The target is an archaeal rubrerythrin diiron-binding domain-containing protein.

Target sequence: MNMDSSSGKSSLSGREFGKVREDILRKTIRMKEKIGNRYNLMSQESNMDNVKSILRNLAQQELEDKALIEKLIKAGKTAYNTPISDVRDYEMLDHLISDDLEHVSANDLNGVLLSAIKTTKDLHNLLELMSKEYTEPEISGVLNMLAQHELRNKGKIEELYEEFVNKNYW

Starting minibinder sequence: MTIEDIFELLYETDNPARRARALKRRFAEVSLPDLTRLLEEMRELYRAEKKHMDFDRRARVFQAISELRAAIRAKAAQ

Modelled complex:
Amino acid sequence: MNMDSSSGKSSLSGREFGKVREDILRKTIRMKEKIGNRYNLMSQESNMDNVKSILRNLAQQELEDKALIEKLIKAGKTAYNTPISDVRDYEMLDHLISDDLEHVSANDLNGVLLSAIKTTKDLHNLLELMSKEYTEPEISGVLNMLAQHELRNKGKIEELYEEFVNKNYW
Amino acid sequence: MTIEDIFELLYETDNPARRARALKRRFAEVSLPDLTRLLEEMRELYRAEKKHMDFDRRARVFQAISELRAAIRAKAAQ
Repeated sequence: MNMDSSSGKSSLSGREFGKVREDILRKTIRMKEKIGNRYNLMSQESNMDNVKSILRNLAQQELEDKALIEKLIKAGKTAYNTPISDVRDYEMLDHLISDDLEHVSANDLNGVLLSAIKTTKDLHNLLELMSKEYTEPEISGVLNMLAQHELRNKGKIEELYEEFVNKNYW
Repeated sequence: MTIEDIFELLYETDNPARRARALKRRFAEVSLPDLTRLLEEMRELYRAEKKHMDFDRRARVFQAISELRAAIRAKAAQ
């Protein structure tokens, strides 16, 4: 229970929330790894220096986000392997991310930026939806923090798109 | 083809790459004079309405302008 007398209920401690929290964070890392790898691949495929530079910066942001999330995992001090109870949302995210970046031409700066904006929008929306599925503040709070971080990422890319557009009136 | 037809294509999907492909396919069927007219109409629409467009609408309009310019270049090269 310390000795609380409900031995089954002591298993509802921070350990259980820590396991779910860690699983969420590790799944988010996997998604950001996939996104970053796709940006790196498109950078290698592009023959336009400005597009290559933008793609490398997008990939670097994903790497920094992964490092941030790894620190959040360590701060929780939990290393349990516990299956998540509802994996449908993460499987849908895999599909959305693949769809967002599928068939994006690596030489089309407009398409690259708009697809990156859509990717951050989709991740934000899923994380926000997931944050409403959990009543535990330790879980819903981290999901909301990640959703807000993706919203800031989206805004940064939108600002870059506006600079591109203002310079090149179509 | 009309401006309304272009906006129907722009709002069929939220996926920018799919929008670009749909516009390319449709504009390939449009004559050079009509493409030129549509480009100018889209530019005028932007100039008249830009203060009231959010980011998403501006981006769709610019995507259409970009694809119209590409289609015009392609027809002029034939």

Every structure and effect described here is computed, with each outcome resting on a prediction of the interface rather than a measurement.

Problem: What does A17→G, in the binder's helix 2, do to binding?

Solution: It is predicted to boost binding. Alanine grazes target E102, H103 and V104, while glycine grazes H103, V104 and S115. Binder R18 now rests against H103, and binder R21 hydrogen-bonds to it. Removing the methyl group may let the helix settle closer. This design becomes the baseline.

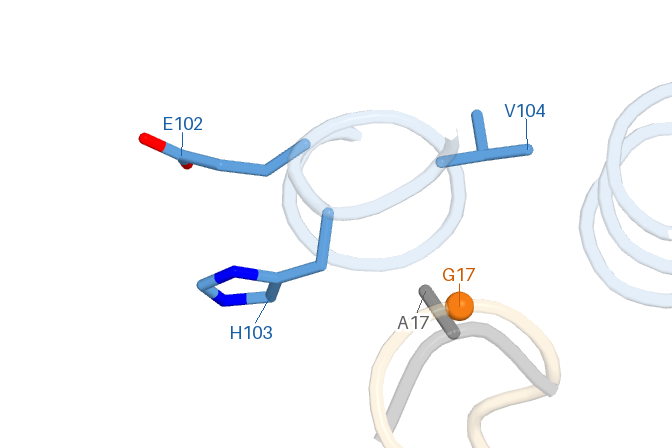
A17→G beside target E102, H103 and V104, with the old side chain gray, the new one orange and target residues blue. Each close-up shows one of several predicted models, with close polar atoms joined by dashes; the text counts only contacts that most of the models share.

Problem: How does the binder respond to F55→H in helix 4?

Solution: The substitution is predicted to diminish binding sharply, and the baseline stands. Phenylalanine lies against target I117, E158, Y161 and E162; with histidine, no reliable complex emerges. The smaller, more polar ring probably suits the nonpolar parts of those side chains poorly.

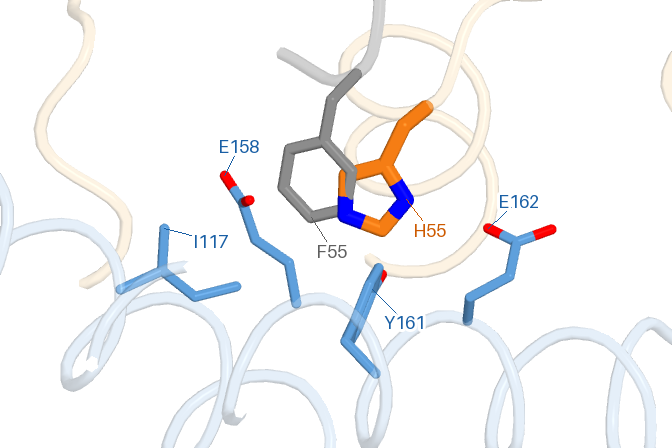
F55→H with target I117, E158, Y161 and E162.

Problem: What follows from P16→Q in helix 2?

Solution: Predicted binding is greatly diminished, so proline stays. It nestles against target L114, S115 and K118, whereas the glutamine variant cannot be placed with confidence. Proline plausibly supplies both a compact nonpolar surface and a rigid start to the helix.

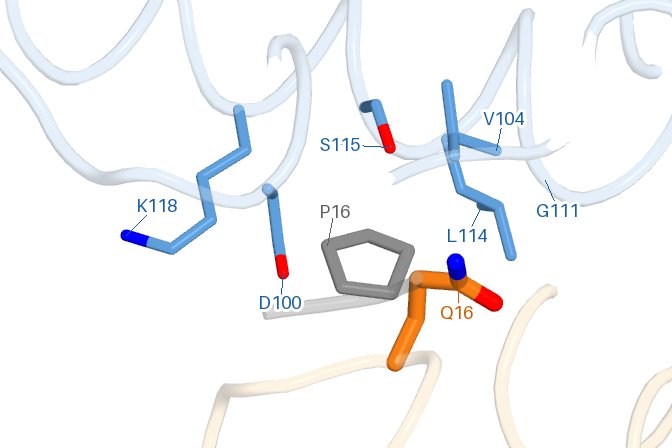
P16→Q with target D100, V104, G111, L114, S115 and K118.

Problem: What happens with S66→Y in helix 4?

Solution: A boost in binding is predicted. Serine only brushes target N110, but tyrosine lies against both N110 and F164. The aromatic ring appears to cover surface that serine cannot reach. Y66 joins the baseline.

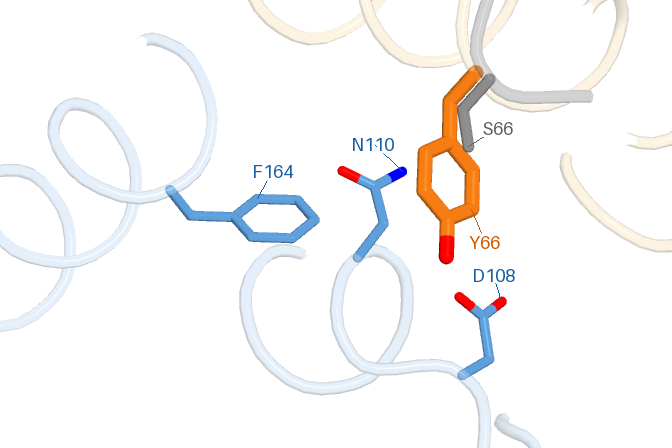
S66→Y with target D108, N110 and F164.

Problem: How does the binder fare with N15→Y/R21→Q/V30→L/E67→R?

Solution: Together they are predicted to boost binding. In the loop before helix 2, binder N15 hydrogen-bonds to target D99, including its backbone. Tyrosine instead lies against L96, D100 and K118 and hydrogen-bonds to D122. The backbones of binder G17 and R18 also gain hydrogen bonds to D100.

In helix 4, binder E67 sits near the like charge of target D108, and arginine turns that pairing into a salt bridge. Binder Q21 keeps R21's contact with H103 without the hydrogen bond, while loop position 30 makes no lasting contact with either side chain. Y15 and R67 are plausible contributors, but neither is tested alone. All four substitutions enter the baseline.

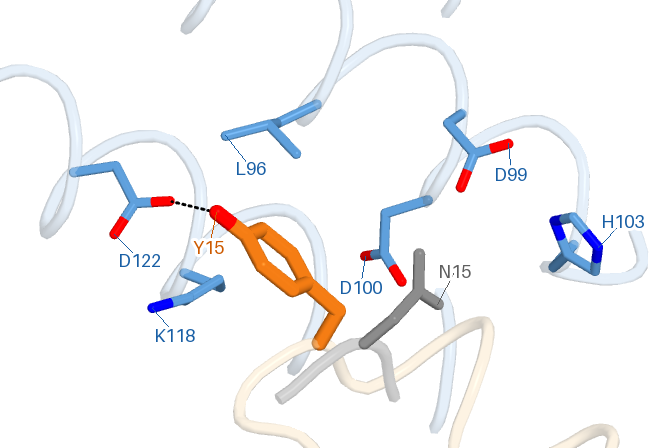
N15→Y with target L96, D99, D100, H103, K118 and D122.

Problem: Where does Q63→H, in helix 4, leave the design?

Solution: It is predicted to diminish binding, and Q63 is kept. Both side chains lean on target L114, but the variant loses the salt bridge from binder D56 to target K121. A rigid ring may fit less comfortably than glutamine, though the contacts do not settle the cause.

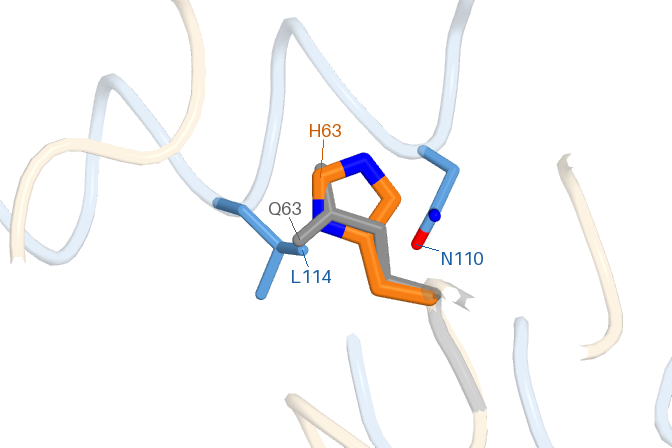
Q63→H with target N110 and L114.

Problem: What is the effect of K50→A in helix 3?

Solution: Predicted binding is essentially unchanged, as is the baseline. Neither side chain stays in touch with the target. The bridge from binder D56 to target K121 disappears here too, suggesting that its loss alone costs little.

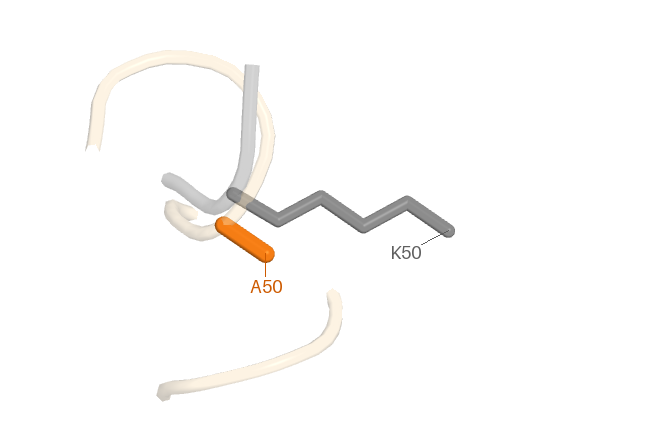
K50→A, with no target residue near enough to draw.

Problem: And E44→A, also in helix 3?

Solution: It is predicted to leave binding about the same. Neither glutamate nor alanine engages the target persistently, so the lost charge seems to matter little. The baseline keeps E44.

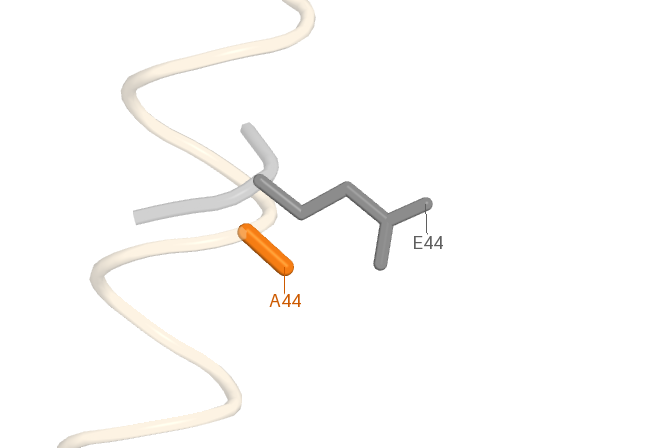
E44→A, with no target residue close enough to show.

Problem: What comes of A74→E in helix 4?

Solution: No appreciable change in binding is predicted, and A74 remains. The added carboxylate, like the methyl group before it, finds no regular partner on the target.

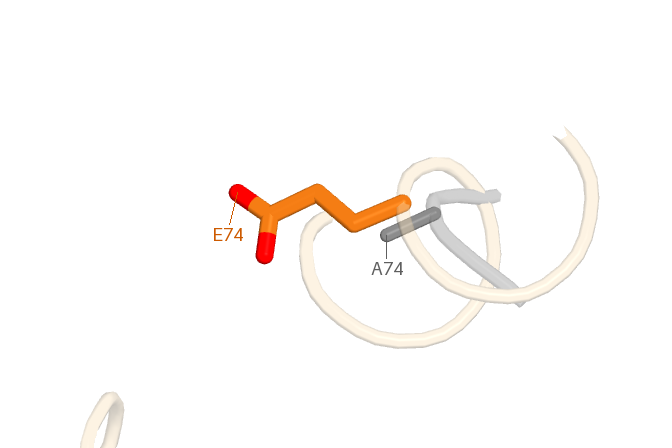
A74→E, with no target residue within drawing range.

Problem: How does Q63→K, in helix 4, affect binding?

Solution: Lysine is predicted to diminish binding severely and is dropped. Glutamine rests on target L114, but the variant has no dependable placement. A charge beside leucine may be costly. Since histidine also falls short, glutamine's shape probably matters along with its neutrality.

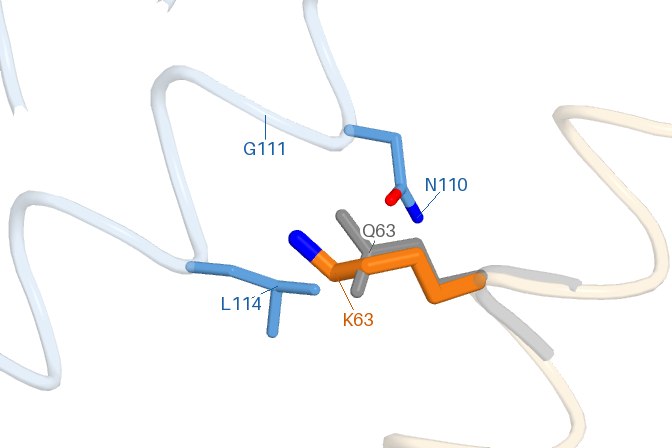
Q63→K laid onto the earlier design's pose, with target N110, G111 and L114.

Problem: What does I65→L in helix 4 change?

Solution: Binding is predicted to hold roughly steady. In the baseline, isoleucine has no consistent target contact, and leucine merely skims target Y169. Binder D56 again loses its bridge to target K121. The position seems peripheral, and I65 is retained.

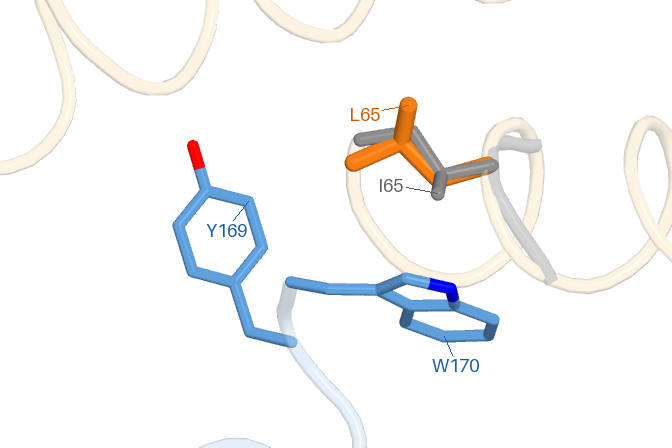
I65→L with target Y169 and W170.

Problem: What results from G17→Q/R43→M/F55→M/D56→T?

Solution: This step is predicted to diminish binding greatly and is not carried forward. In the baseline, the binder's G17 backbone hydrogen-bonds to target D100, R43 in helix 3 lies against W170, F55 covers the patch around I117 and Y161, and D56 pairs with K121. The variant gives no trustworthy complex. Losing the F55 ring is a reasonable suspect given F55→H, but any of the substitutions could contribute.

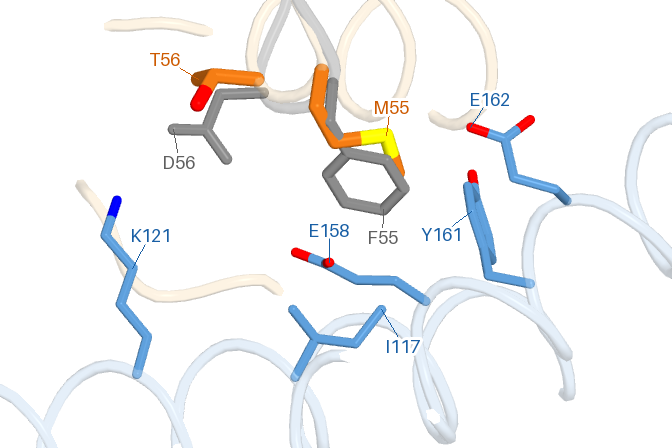
F55→M/D56→T laid onto the earlier design's pose, with target I117, K121, E158, Y161 and E162.

Problem: How does G17→V/R18→Y/Y46→H/I65→M compare with the baseline?

Solution: The prediction is diminished binding, so the baseline holds. Binder V17 keeps the backbone hydrogen bond to target D100 and presses against D100 and H103. Binder R18 has a salt bridge to D99, a backbone hydrogen bond to D100 and close contact with H103, whereas tyrosine only grazes these residues. In helix 3, H46 gives up Y46's faint contact with target V165, while binder M65 gains contact with W170.

Nearby, binder Y15 loses its hydrogen bond to D122, P16 its contact with S115, and Q21 its contact with H103. Disruption around helix 2 seems to outweigh the gains, though no single substitution can be blamed.

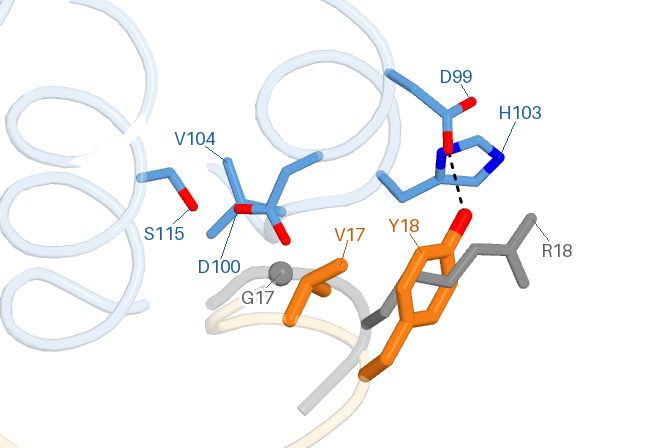
G17→V/R18→Y with target D99, D100, H103, V104 and S115.

Problem: What is the outcome of G17→K/A20→L/F55→H/Q63→R?

Solution: Binding is predicted to diminish steeply, and the set is discarded. No convincing complex is found. The substitutions add bulk at binder G17, by target D100, and at A20, which skims D108. They also put a charge beside target L114 and replace the phenylalanine against I117 and Y161. F55→H gives a similarly large drop alone on an earlier baseline, so it may be enough to explain this one.

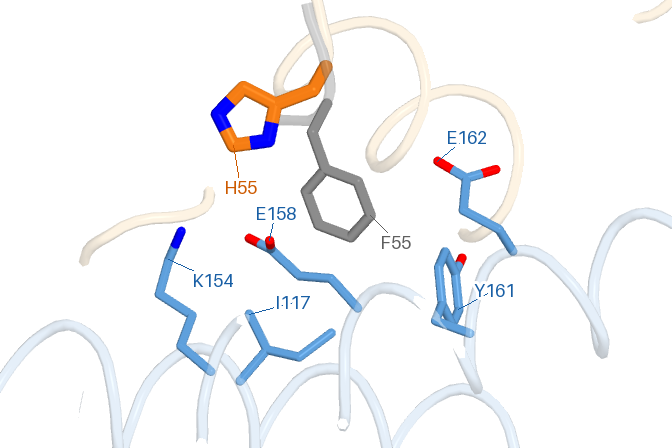
F55→H laid onto the earlier design's pose, with target I117, K154, E158, Y161 and E162.

Problem: What does F62→R in helix 4 do?

Solution: Arginine is predicted to diminish binding, and F62 stays. Phenylalanine sits against target F164, V165 and N168, whereas arginine lies on Y161. Binder Y66 leaves F164 and gains contact and a hydrogen bond with D108, and binder D56 loses its bridge to K121. The largely nonpolar patch appears to prefer a ring, which may also help position Y66.

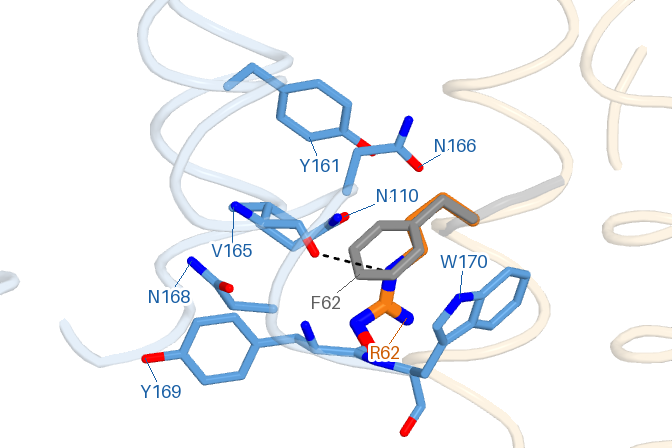
F62→R with target N110, Y161, V165, N166, N168, Y169 and W170.

The best design overall carries N15→Y/A17→G/R21→Q/V30→L/S66→Y/E67→R. It is predicted to bind far better than the start, with a confidently modelled interface.

Final sequence: MTIEDIFELLYETDYPGRRAQALKRRFAELSLPDLTRLLEEMRELYRAEKKHMDFDRRARVFQAIYRLRAAIRAKAAQ

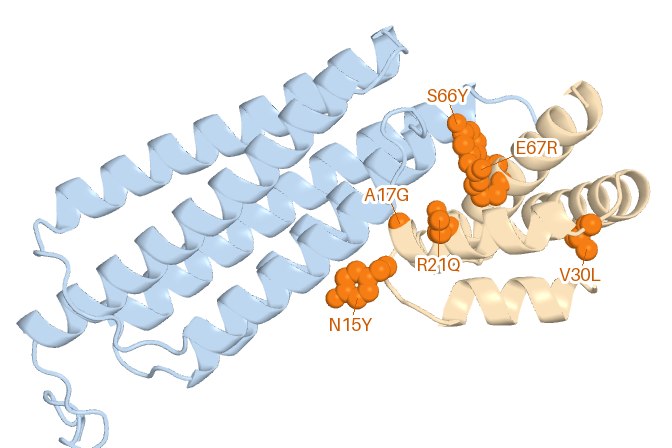
The whole final complex, with the target pale blue, the binder pale orange and side chains that differ from the start as orange spheres.

Against this target, the predictions favor aromatic side chains along binder helix 4: F55 against target I117 and Y161, F62 against F164 and V165, and Y66 against N110 and F164. Beside target L114, they favor the binder's rigid P16 and neutral Q63, with glycine preferred to alanine at position 17.

Around these, the favored design meets target acids with arginines: R18 to D99, R58 to E162 and R67 to D108. Binder Y15 and the backbone at positions 17 and 18 add hydrogen bonds to D122 and D100, though none of these interactions is tested in isolation.

The predictions argue against histidine at binder position 55, arginine at 62, glutamine at 16, and lysine or histidine at 63. Larger residues at 17 appear only in combinations that fare worse, so they warrant caution. The substitutions tried alone at 44, 50, 65 and 74 make little predicted difference.